The surface covered by the binder was a patch of helices, loops and a short strand on DNA-directed RNA polymerase subunit alpha, of which the sequence used may be a single domain. The binder was a nanobody, numbered here sequentially along its chain rather than by an antibody scheme. Every structure and every effect on binding below came from computation, not from an experiment.

Target sequence: MMFAEVEMKLAQYAQWAGNPLRPLNFPGRSIYARAIPDTIDEDALPALSDEEARAVGNALLALKQHQPQSHRAIEARFFFRMADDEIGRRCGLGTRKRVHEIRQRGYAFLQGRLSV

Starting nanobody: QVQLQESGGGLVQAGGSLRLSCAAAGRTSSIRRMGWFRQAPGKEREFVGTMILHLGSTYYADSVKGRFIISRDNAKNTVYLQMNSLKPEDTAVYYCAALTVDPSGRRHRLYWGQGTQVTVSS

Predicted complex (target, then binder):
Amino acid sequence: MMFAEVEMKLAQYAQWAGNPLRPLNFPGRSIYARAIPDTIDEDALPALSDEEARAVGNALLALKQHQPQSHRAIEARFFFRMADDEIGRRCGLGTRKRVHEIRQRGYAFLQGRLSV
Amino acid sequence: QVQLQESGGGLVQAGGSLRLSCAAAGRTSSIRRMGWFRQAPGKEREFVGTMILHLGSTYYADSVKGRFIISRDNAKNTVYLQMNSLKPEDTAVYYCAALTVDPSGRRHRLYWGQGTQVTVSS
């Protein structure tokens, strides 16, 4: 996996940003608010420090400015847990293969920004 | 703790627009997401949209995509829901929600506002 370290940082950042889970991370029609617990504990990845998380977030903001399609695909993958075919349909980014290419380009950008 | 206060609900004709506000108070630095849900009479509360606060990224339910816009005012700890091209089916109580994350990144807690009524007449 060429970008495993970037993908790990993105997963850790999503956890920090309040995403891994269910409460506000809903694809359109799958979860009713009534089923959401008030508190969720996670078997989680090692936490990023606030400093590390802000570095990842700032890299993502730079990605958004320079490669908006890559940012959208990565956002959908890590913060909304969409598979690549769903990303293609819901974000207007084409086929599963095209979405995969778009994400890989974004990972390369982030790798350069995060020195990983 | 976090307190959320919605405002801006009311009666509007179909095709019209309305802007809801949600002001957050308390331990607002722990809030990482904010979003909107709605509940029509006799229905389950359903997701409308959410924003990842640090990134400003938004995501919407298919039924409102292209018509509703979430924005924020960083200086006031306030998020907005701009609702355009309103339909009678949008009639509901709209709830603001905020997700906090503790320093370990492991504990997530969801807070709700009390809701504001939106009624769209034919």
């Amino acid at each position: 996996m060429m970008f495993a370290e970037v993908e790990m940082k993105l997963a850790q950042y999503a956890q920090w940003a309040g995403n891994p889970l269910r409460p506000l991370n809903f694809p359109g029609r799958s979860i009713y608010a009534r089923a959401i617990p008030d508190t969720i504990d996670e078997d989680a990845l090692p936490a990023l420090s606030d400093e590390e998380a802000r570095a990842v977030g700032n890299a993502l903001l730079a990605l958004k400015q320079h490669q908006p399609q890559s940012h959208r695909a990565i956002e959908a993958r890590f913060f909304f847990r969409m598979a690549d075919d769903e990303i293609g349909r819901r974000c207007g980014l084409g086929t599963r293969k095209r979405v995969h290419e778009i994400r890989q380009r974004g990972y390369a950008f982030l790798q350069g920004r995060l020195s990983v | 703790q976090v307190q959320l206060q919605e405002s801006g609900g009311g009666l509007v004709q179909a095709g019209g627009s309305l802007r809801l506000s949600c002001a957050a108070a308390g331990r607002t630095s722990s809030i990482r997401r904010m979003g909107w849900f709605r509940q029509a009479p006799g229905k389950e509360r359903e997701f409308v949209g959410t924003m990842i606060l640090h990134l400003g990224s938004t995501y919407y339910a298919d039924s409102v995509k292209g018509r509703f816009i979430i924005s924020r005012d960083n200086a006031k700890n306030t998020v907005y829901l701009q609702m355009n091209s309103l339909k009678p089916e949008d009639t509901a109580v709209y709830y603001c929600a905020a997700l906090t994350v503790d320093p370990s990144g492991r504990r997530h807690r969801l807070y709700w506002g009390q809701g504001t009524q939106v009624t769209v007449s034919s």

In the starting model, the binder's CDR1 met target W16, A17 and F79. CDR2 lay against a largely hydrophobic surface that included target Y13, L60, L61, F79 and F80, while CDR3 reached target G18, P20 and the stretch from I40 to A44. Each mutant was made from the current lead, at first the starting design, and compared with it. Changed positions always belong to the binder.

The first mutant was S to L at position 104, and the predicted call was worse. This CDR3 serine had only grazed target Q15 and A47, and with leucine the complex could not be modeled reliably. A bulky hydrophobic group may have suited this edge poorly, but such faint contacts did not explain the result.

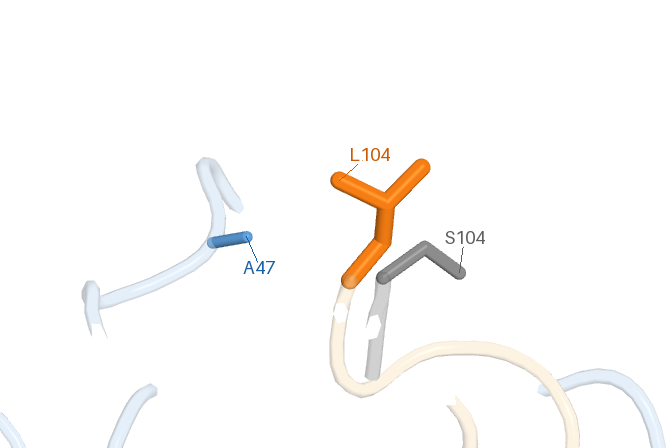
S to L at position 104 near target A47, with the old side chain gray, the new one orange and target residues blue. Here and below, any dashes link polar atoms that lie close in one sampled model; a bond that most other predictions lack is treated as absent in the text.

Were the binder to take on R to P at position 106, the expected result would be a loss of binding. R106, in CDR3, had made a main-chain hydrogen bond with target E42 and rested against A44. The mutant had no dependable pose. Proline lacks an amide hydrogen and restricts the backbone, either of which could have disturbed that pairing.

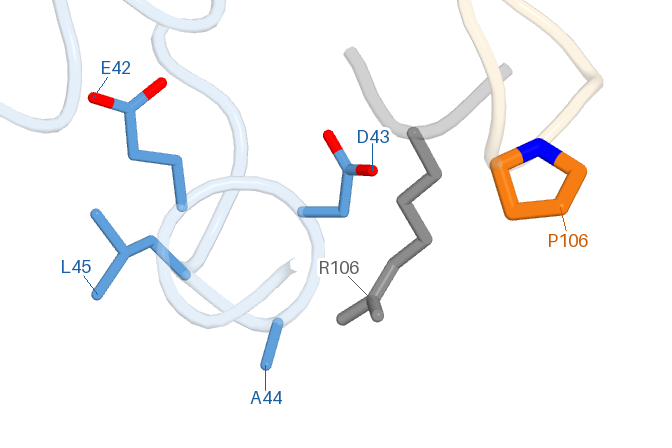
R to P at position 106, with target E42, D43, A44 and L45.

The modeling suggested that G to H at position 105 with R to N at position 107 loosened binding. In CDR3, G105 had brushed target Q15, and R107 had formed a salt bridge with target D41. No clear placement emerged for the mutant. Losing the positive charge and crowding the glycine site were both plausible causes.

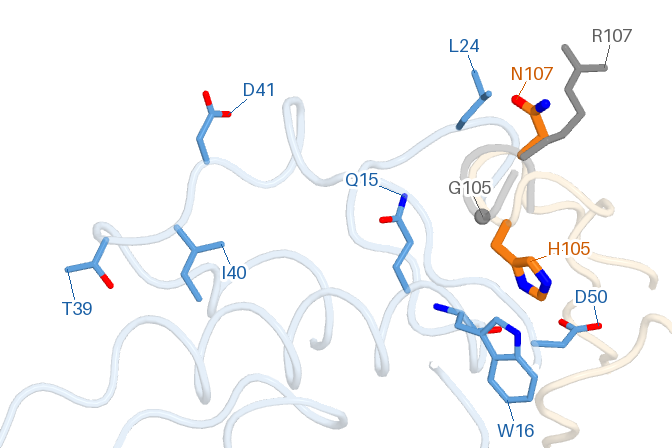
G to H at position 105 and R to N at position 107, with target Q15, D41 and nearby residues.

The mutant combining G to P at position 35 and L to A at position 55 showed a loss in predicted affinity. G35, in CDR1, had no steady target contact, whereas L55, in CDR2, had nestled among target Y13, G57, L60, L61 and F79. The new pose was uncertain. Alanine would leave much of that pocket empty, though proline might equally have strained the nanobody's fold.

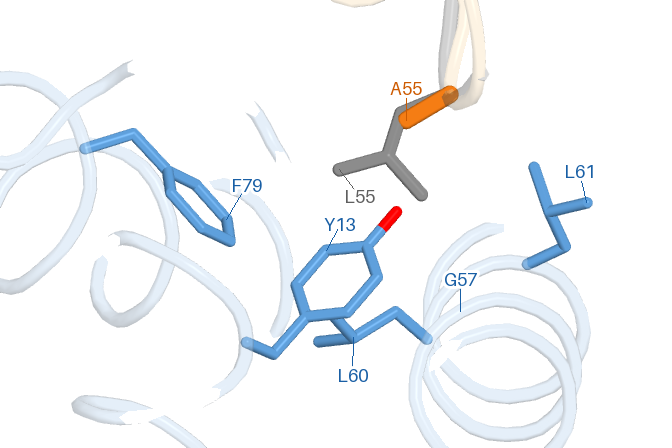
L to A at position 55, overlaid on the earlier design's pose, with target Y13, G57, L60, L61 and F79.

For R to Y at position 33, the computed call was worse. This CDR1 arginine had hydrogen-bonded to the backbone of target F79, and the tyrosine mutant found no convincing position. A rigid ring probably could not replace a long, flexible hydrogen-bond donor.

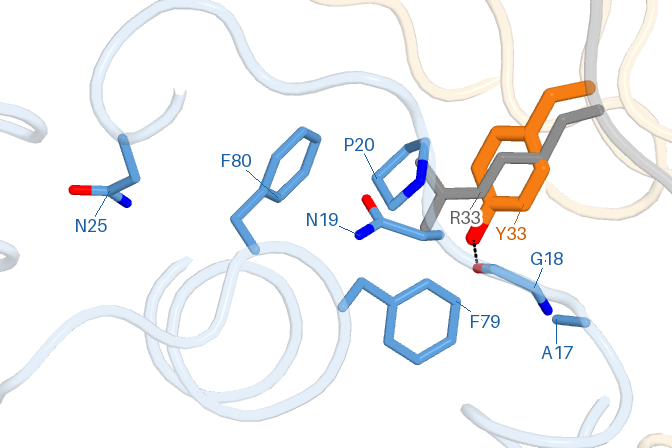
R to Y at position 33, with target A17 to P20, F79 and F80.

Taking on R to Y at position 106 and L to R at position 110 was expected to cost binding. R106 had lain along target E42 and A44, and L110, also in CDR3, had lightly touched I36 and P37. The model of the mutant was unreliable. Tyrosine keeps its amide hydrogen, so the argument made for proline did not carry over, and the change at 110 could have been responsible.

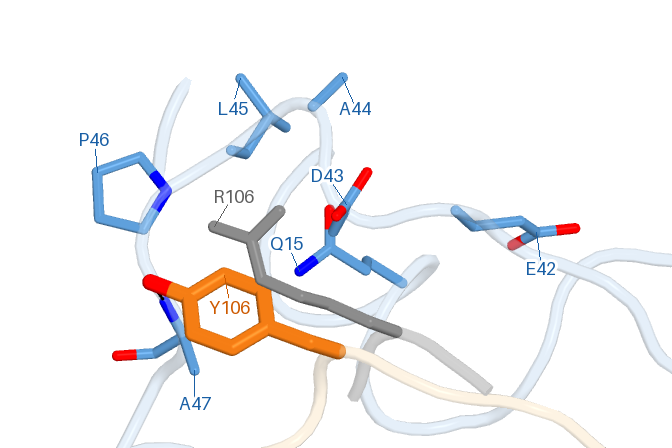
R to Y at position 106, with target Q15 and E42 to A47.

The model indicated that G to A at position 105 weakened binding relative to the current lead. Glycine's only contact had been a slight one with target Q15, yet adding a methyl group left the pose unresolved. Together with the earlier histidine mutant, this hinted that the loop needed glycine's small size or backbone freedom.

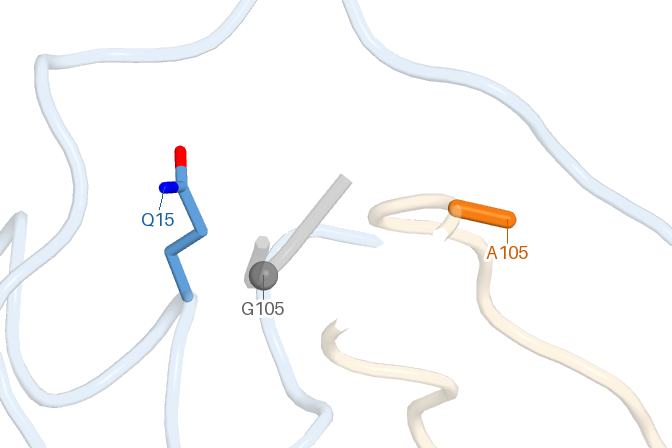
G to A at position 105, overlaid on the earlier design's pose, with target Q15.

Assessed against the target, R to T at position 33 plus S to D at position 104 lost computed affinity. No trustworthy complex was obtained. Threonine was probably too short to reach the backbone of target F79 as R33 had, and aspartate put a charge where serine had skimmed Q15 and A47. Their effects could not be separated.

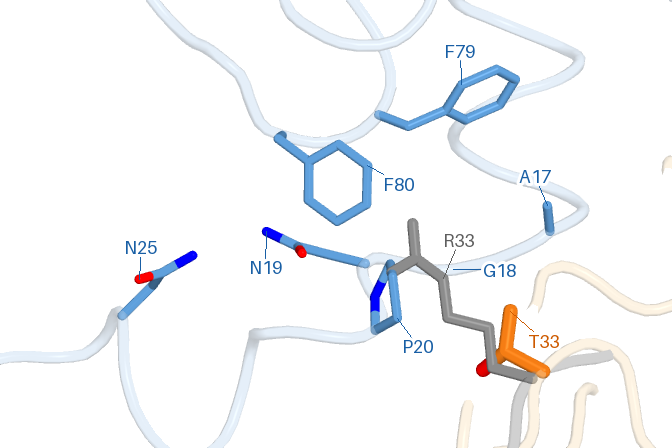
R to T at position 33, with target A17 to P20, F79 and F80.

For T to V at position 58 with Y to Q at position 59, the predicted call was better. In CDR2, T58 had made no steady contact, and valine now just reached target F80. Y59 had packed against target F80 and M82 and hydrogen-bonded to R90, while glutamine kept only the F80 contact. The contacts offered no clear reason for the gain. Both changes entered the current lead.

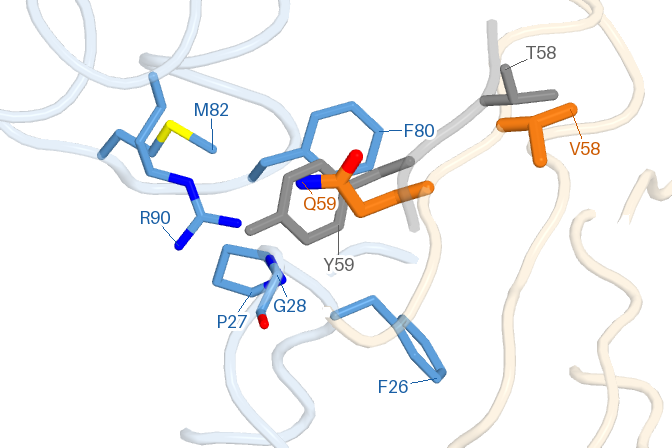
T to V at position 58 and Y to Q at position 59, with target F80, M82, R90 and nearby residues.

Were the binder to revert from Q to Y at position 59, the modeled result would be a loss of binding. Glutamine had rested on target F80, and restoring the ring made the pose doubtful. This isolated position 59: with V58 present, glutamine was preferred, perhaps because a slimmer, flexible side chain fitted more easily beside F80.

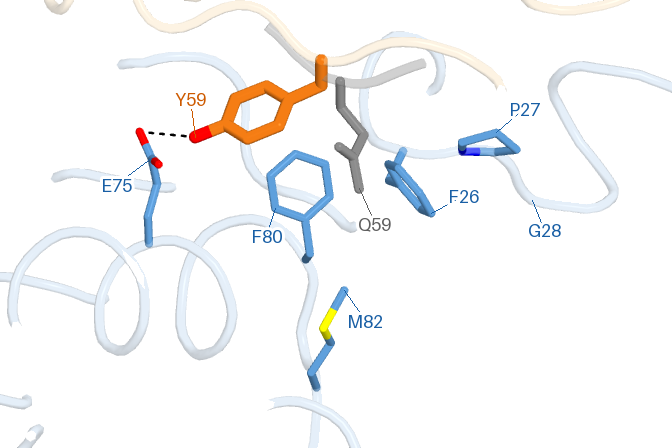
Q to Y at position 59, with target F26 to G28, E75, F80 and M82.

The modeling suggested that R to E at position 32 greatly loosened binding. In the current lead, this CDR1 arginine had hydrogen-bonded to the backbone of target W16, packed on W16 and A17, and formed a salt bridge with target D50. The mutant had no credible pose. Glutamate could not donate that hydrogen bond and would likely be repelled by the aspartate.

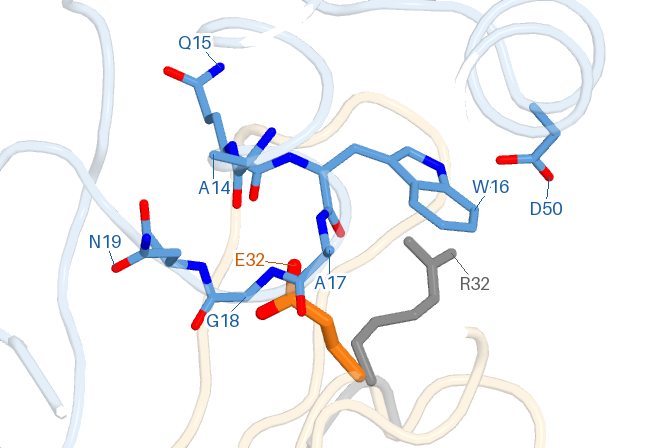
R to E at position 32, overlaid on the earlier design's pose, with target A14 to N19 and D50.

The mutant carrying T to D at position 50 and S to M at position 57, both in CDR2, gained predicted affinity. T50 had by then no steady contact, whereas the binder's new D50 packed on target L21 and hydrogen-bonded to its backbone. Methionine gave up serine's hydrogen bond to target E75 but lay against both E75 and F79, a reasonable fit for a flexible hydrophobic chain.

The pose also shifted. Binder R106 gained a main-chain hydrogen bond with target D41, and R107 gained a salt bridge with D38 and packing on I40. The hydrogen bonds from binder R33 and H108 to the backbones of target F79 and Q15 were lost, as was the salt bridge from binder D62 to target R90. Neither change could be credited alone, and both were carried forward.

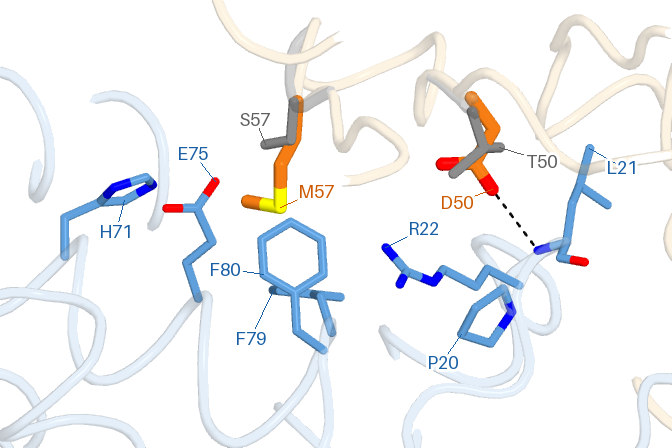
T to D at position 50 and S to M at position 57, with target L21, E75, F79 and nearby residues.

For R to D at position 33, the computed call was far worse. In the shifted pose, R33 had lain along target G18, N19 and P20, hydrogen-bonding to the backbones of G18 and N19. With aspartate, the placement became uncertain. Like tyrosine and threonine before it, aspartate lacked arginine's long reach and charged donor group, which seemed to matter in either pose.

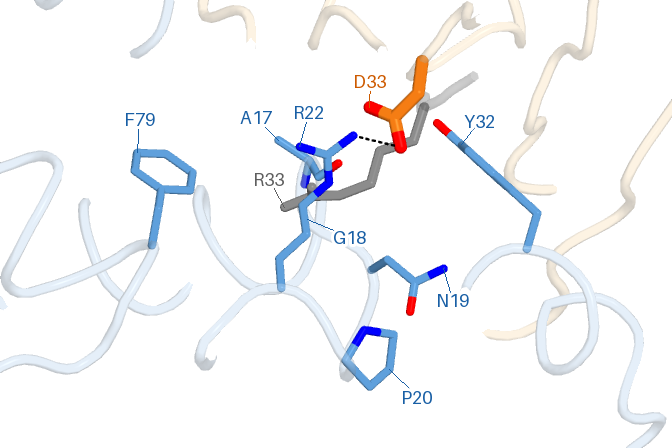
R to D at position 33, with target G18, N19, P20 and nearby residues.

Adopting R to Q at position 107 and L to D at position 110 was expected to bring a large loss of binding. R107 had paired with target D38 and packed on I40, while L110 had leaned on Y32 and made a main-chain hydrogen bond with P37. The mutant could not be placed with confidence. Removing a positive charge and adding a negative one near this acidic strand probably hurt, though each change's share was unknown.

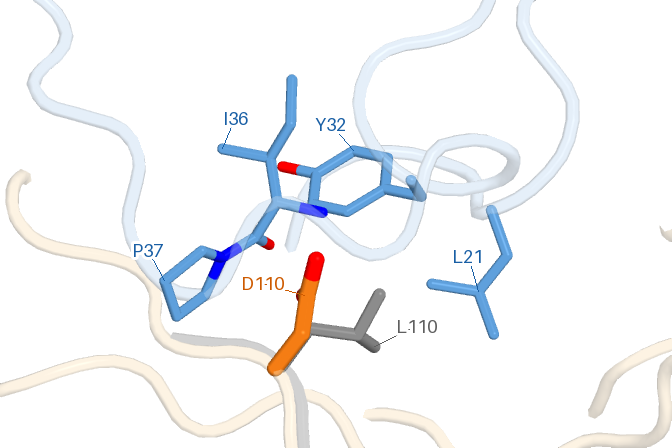
L to D at position 110, overlaid on the earlier design's pose, with target L21, Y32, I36 and P37.

The modeled complex suggested that A to T at position 97 tightened binding. Alanine, at the base of CDR3, had been in marginal contact with target L21, and threonine made no steady contact at all. The contacts did not explain the gain, which may have come from support of the loop. T97 joined the current lead.

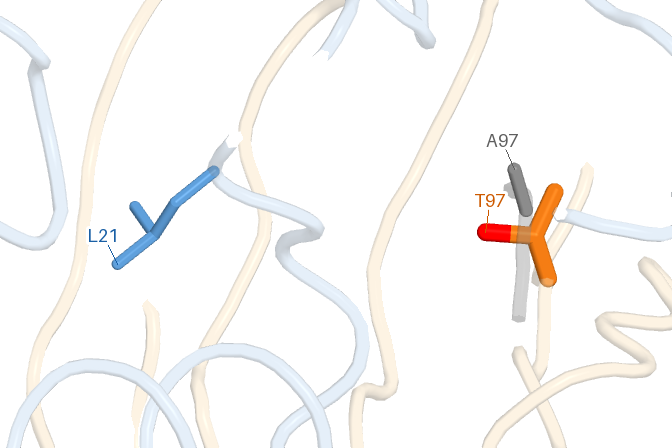
A to T at position 97, with target L21.

Evaluated against the target, H to R at position 108 gave a gain in computed affinity. This CDR3 histidine had made only a main-chain hydrogen bond with target T39. Arginine kept it, added packing on G18 and L21, and hydrogen-bonded to the backbone of N19. Its length apparently let it bridge from the target's strand to the neighboring loop, and the change was kept.

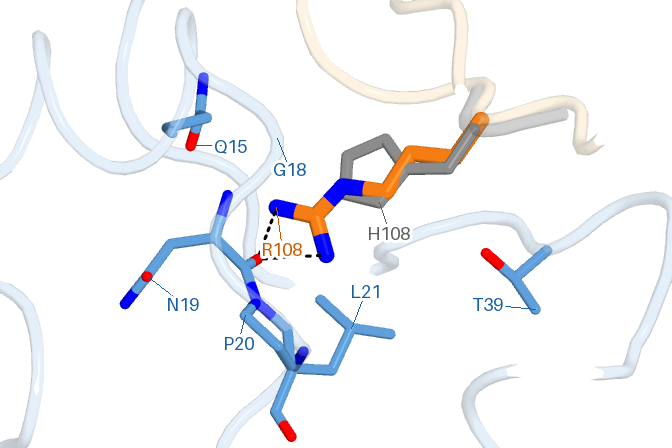
H to R at position 108, with target Q15, G18 to L21 and T39.

For D to Y at position 50, the predicted call was far worse. The binder's D50 no longer held a steady target contact in the current lead, so no lost interaction accounted for the mutant's ill-defined pose. Threonine and aspartate had both been accommodated here, suggesting that the ring was too large.

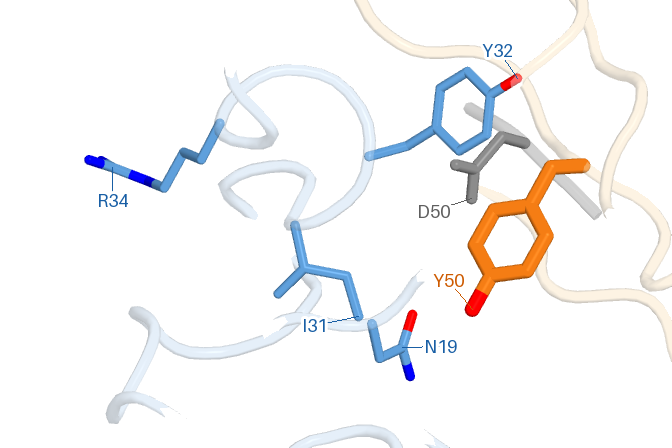
D to Y at position 50, with target N19, I31, Y32 and R34.

Were the binder to take on L to Q at position 99 and S to N at position 104, the modeled result would be a large loss of binding. In CDR3, glutamine kept leucine's packing on target G18 and added packing and a backbone hydrogen bond at N19. Asparagine, like serine, only grazed the target around Q15 and A47.

The pose moved, and binder R33 regained hydrogen bonds to the backbones of target G18 and N19. However, binder I52 left target A17, H54 lost its hydrogen bond to N58, and L55 came away from L60. The new polar contacts apparently did not compensate for a loosened CDR2, though neither change could be singled out.

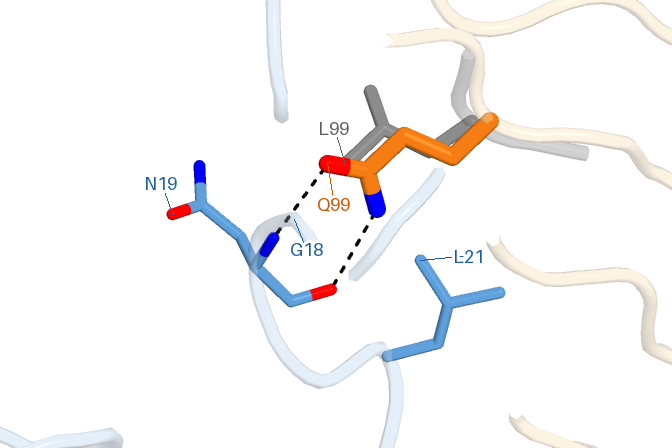
L to Q at position 99, with target G18, N19 and L21.

The best design overall was therefore the lead that followed H to R at position 108, carrying D50, M57, V58, Q59, T97 and R108. It was predicted to bind far better than the start, with a confidently modeled interface.

Final nanobody: QVQLQESGGGLVQAGGSLRLSCAAAGRTSSIRRMGWFRQAPGKEREFVGDMILHLGMVQYADSVKGRFIISRDNAKNTVYLQMNSLKPEDTAVYYCTALTVDPSGRRRRLYWGQGTQVTVSS

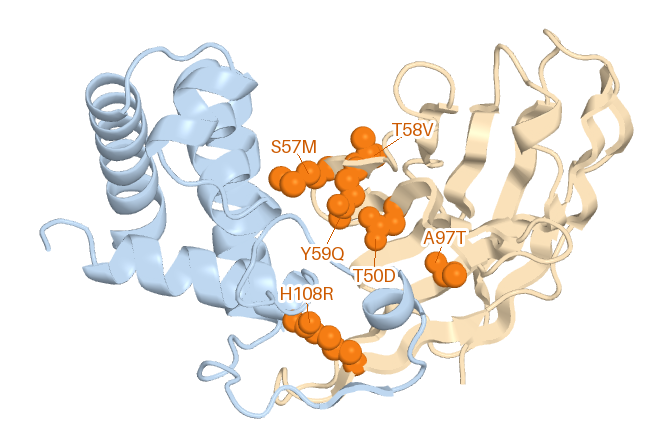
The whole final complex, with the target pale blue, the binder pale orange and side chains that differ from the start as orange spheres.

Against this target, the predictions favored a hydrophobic CDR2 on the helices. Binder L55 sat among target Y13, G57, L60, L61 and F79, flanked by I52 and M57, with H54 hydrogen-bonding to target Y13 and N58 and a slim Q59 on F80. Several of these were never changed alone, so their roles rested largely on modeled contacts.

The predictions also favored arginine at binder positions 32, 33 and 108, along the target segment from W16 to L21, with R32 also reaching target D50. CDR3 paired its backbone with target P37, T39 and D41 through L110, R108 and R106, while R107 and R109 offered positive charge to target D38. The changes to avoid, by these models, were acids at binder positions 32 and 33, tyrosine at 33, 50 or 59, leucine at 104, proline at 106 and a side chain at 105. Added contacts were no help in the mutant whose CDR2 slipped on the helices.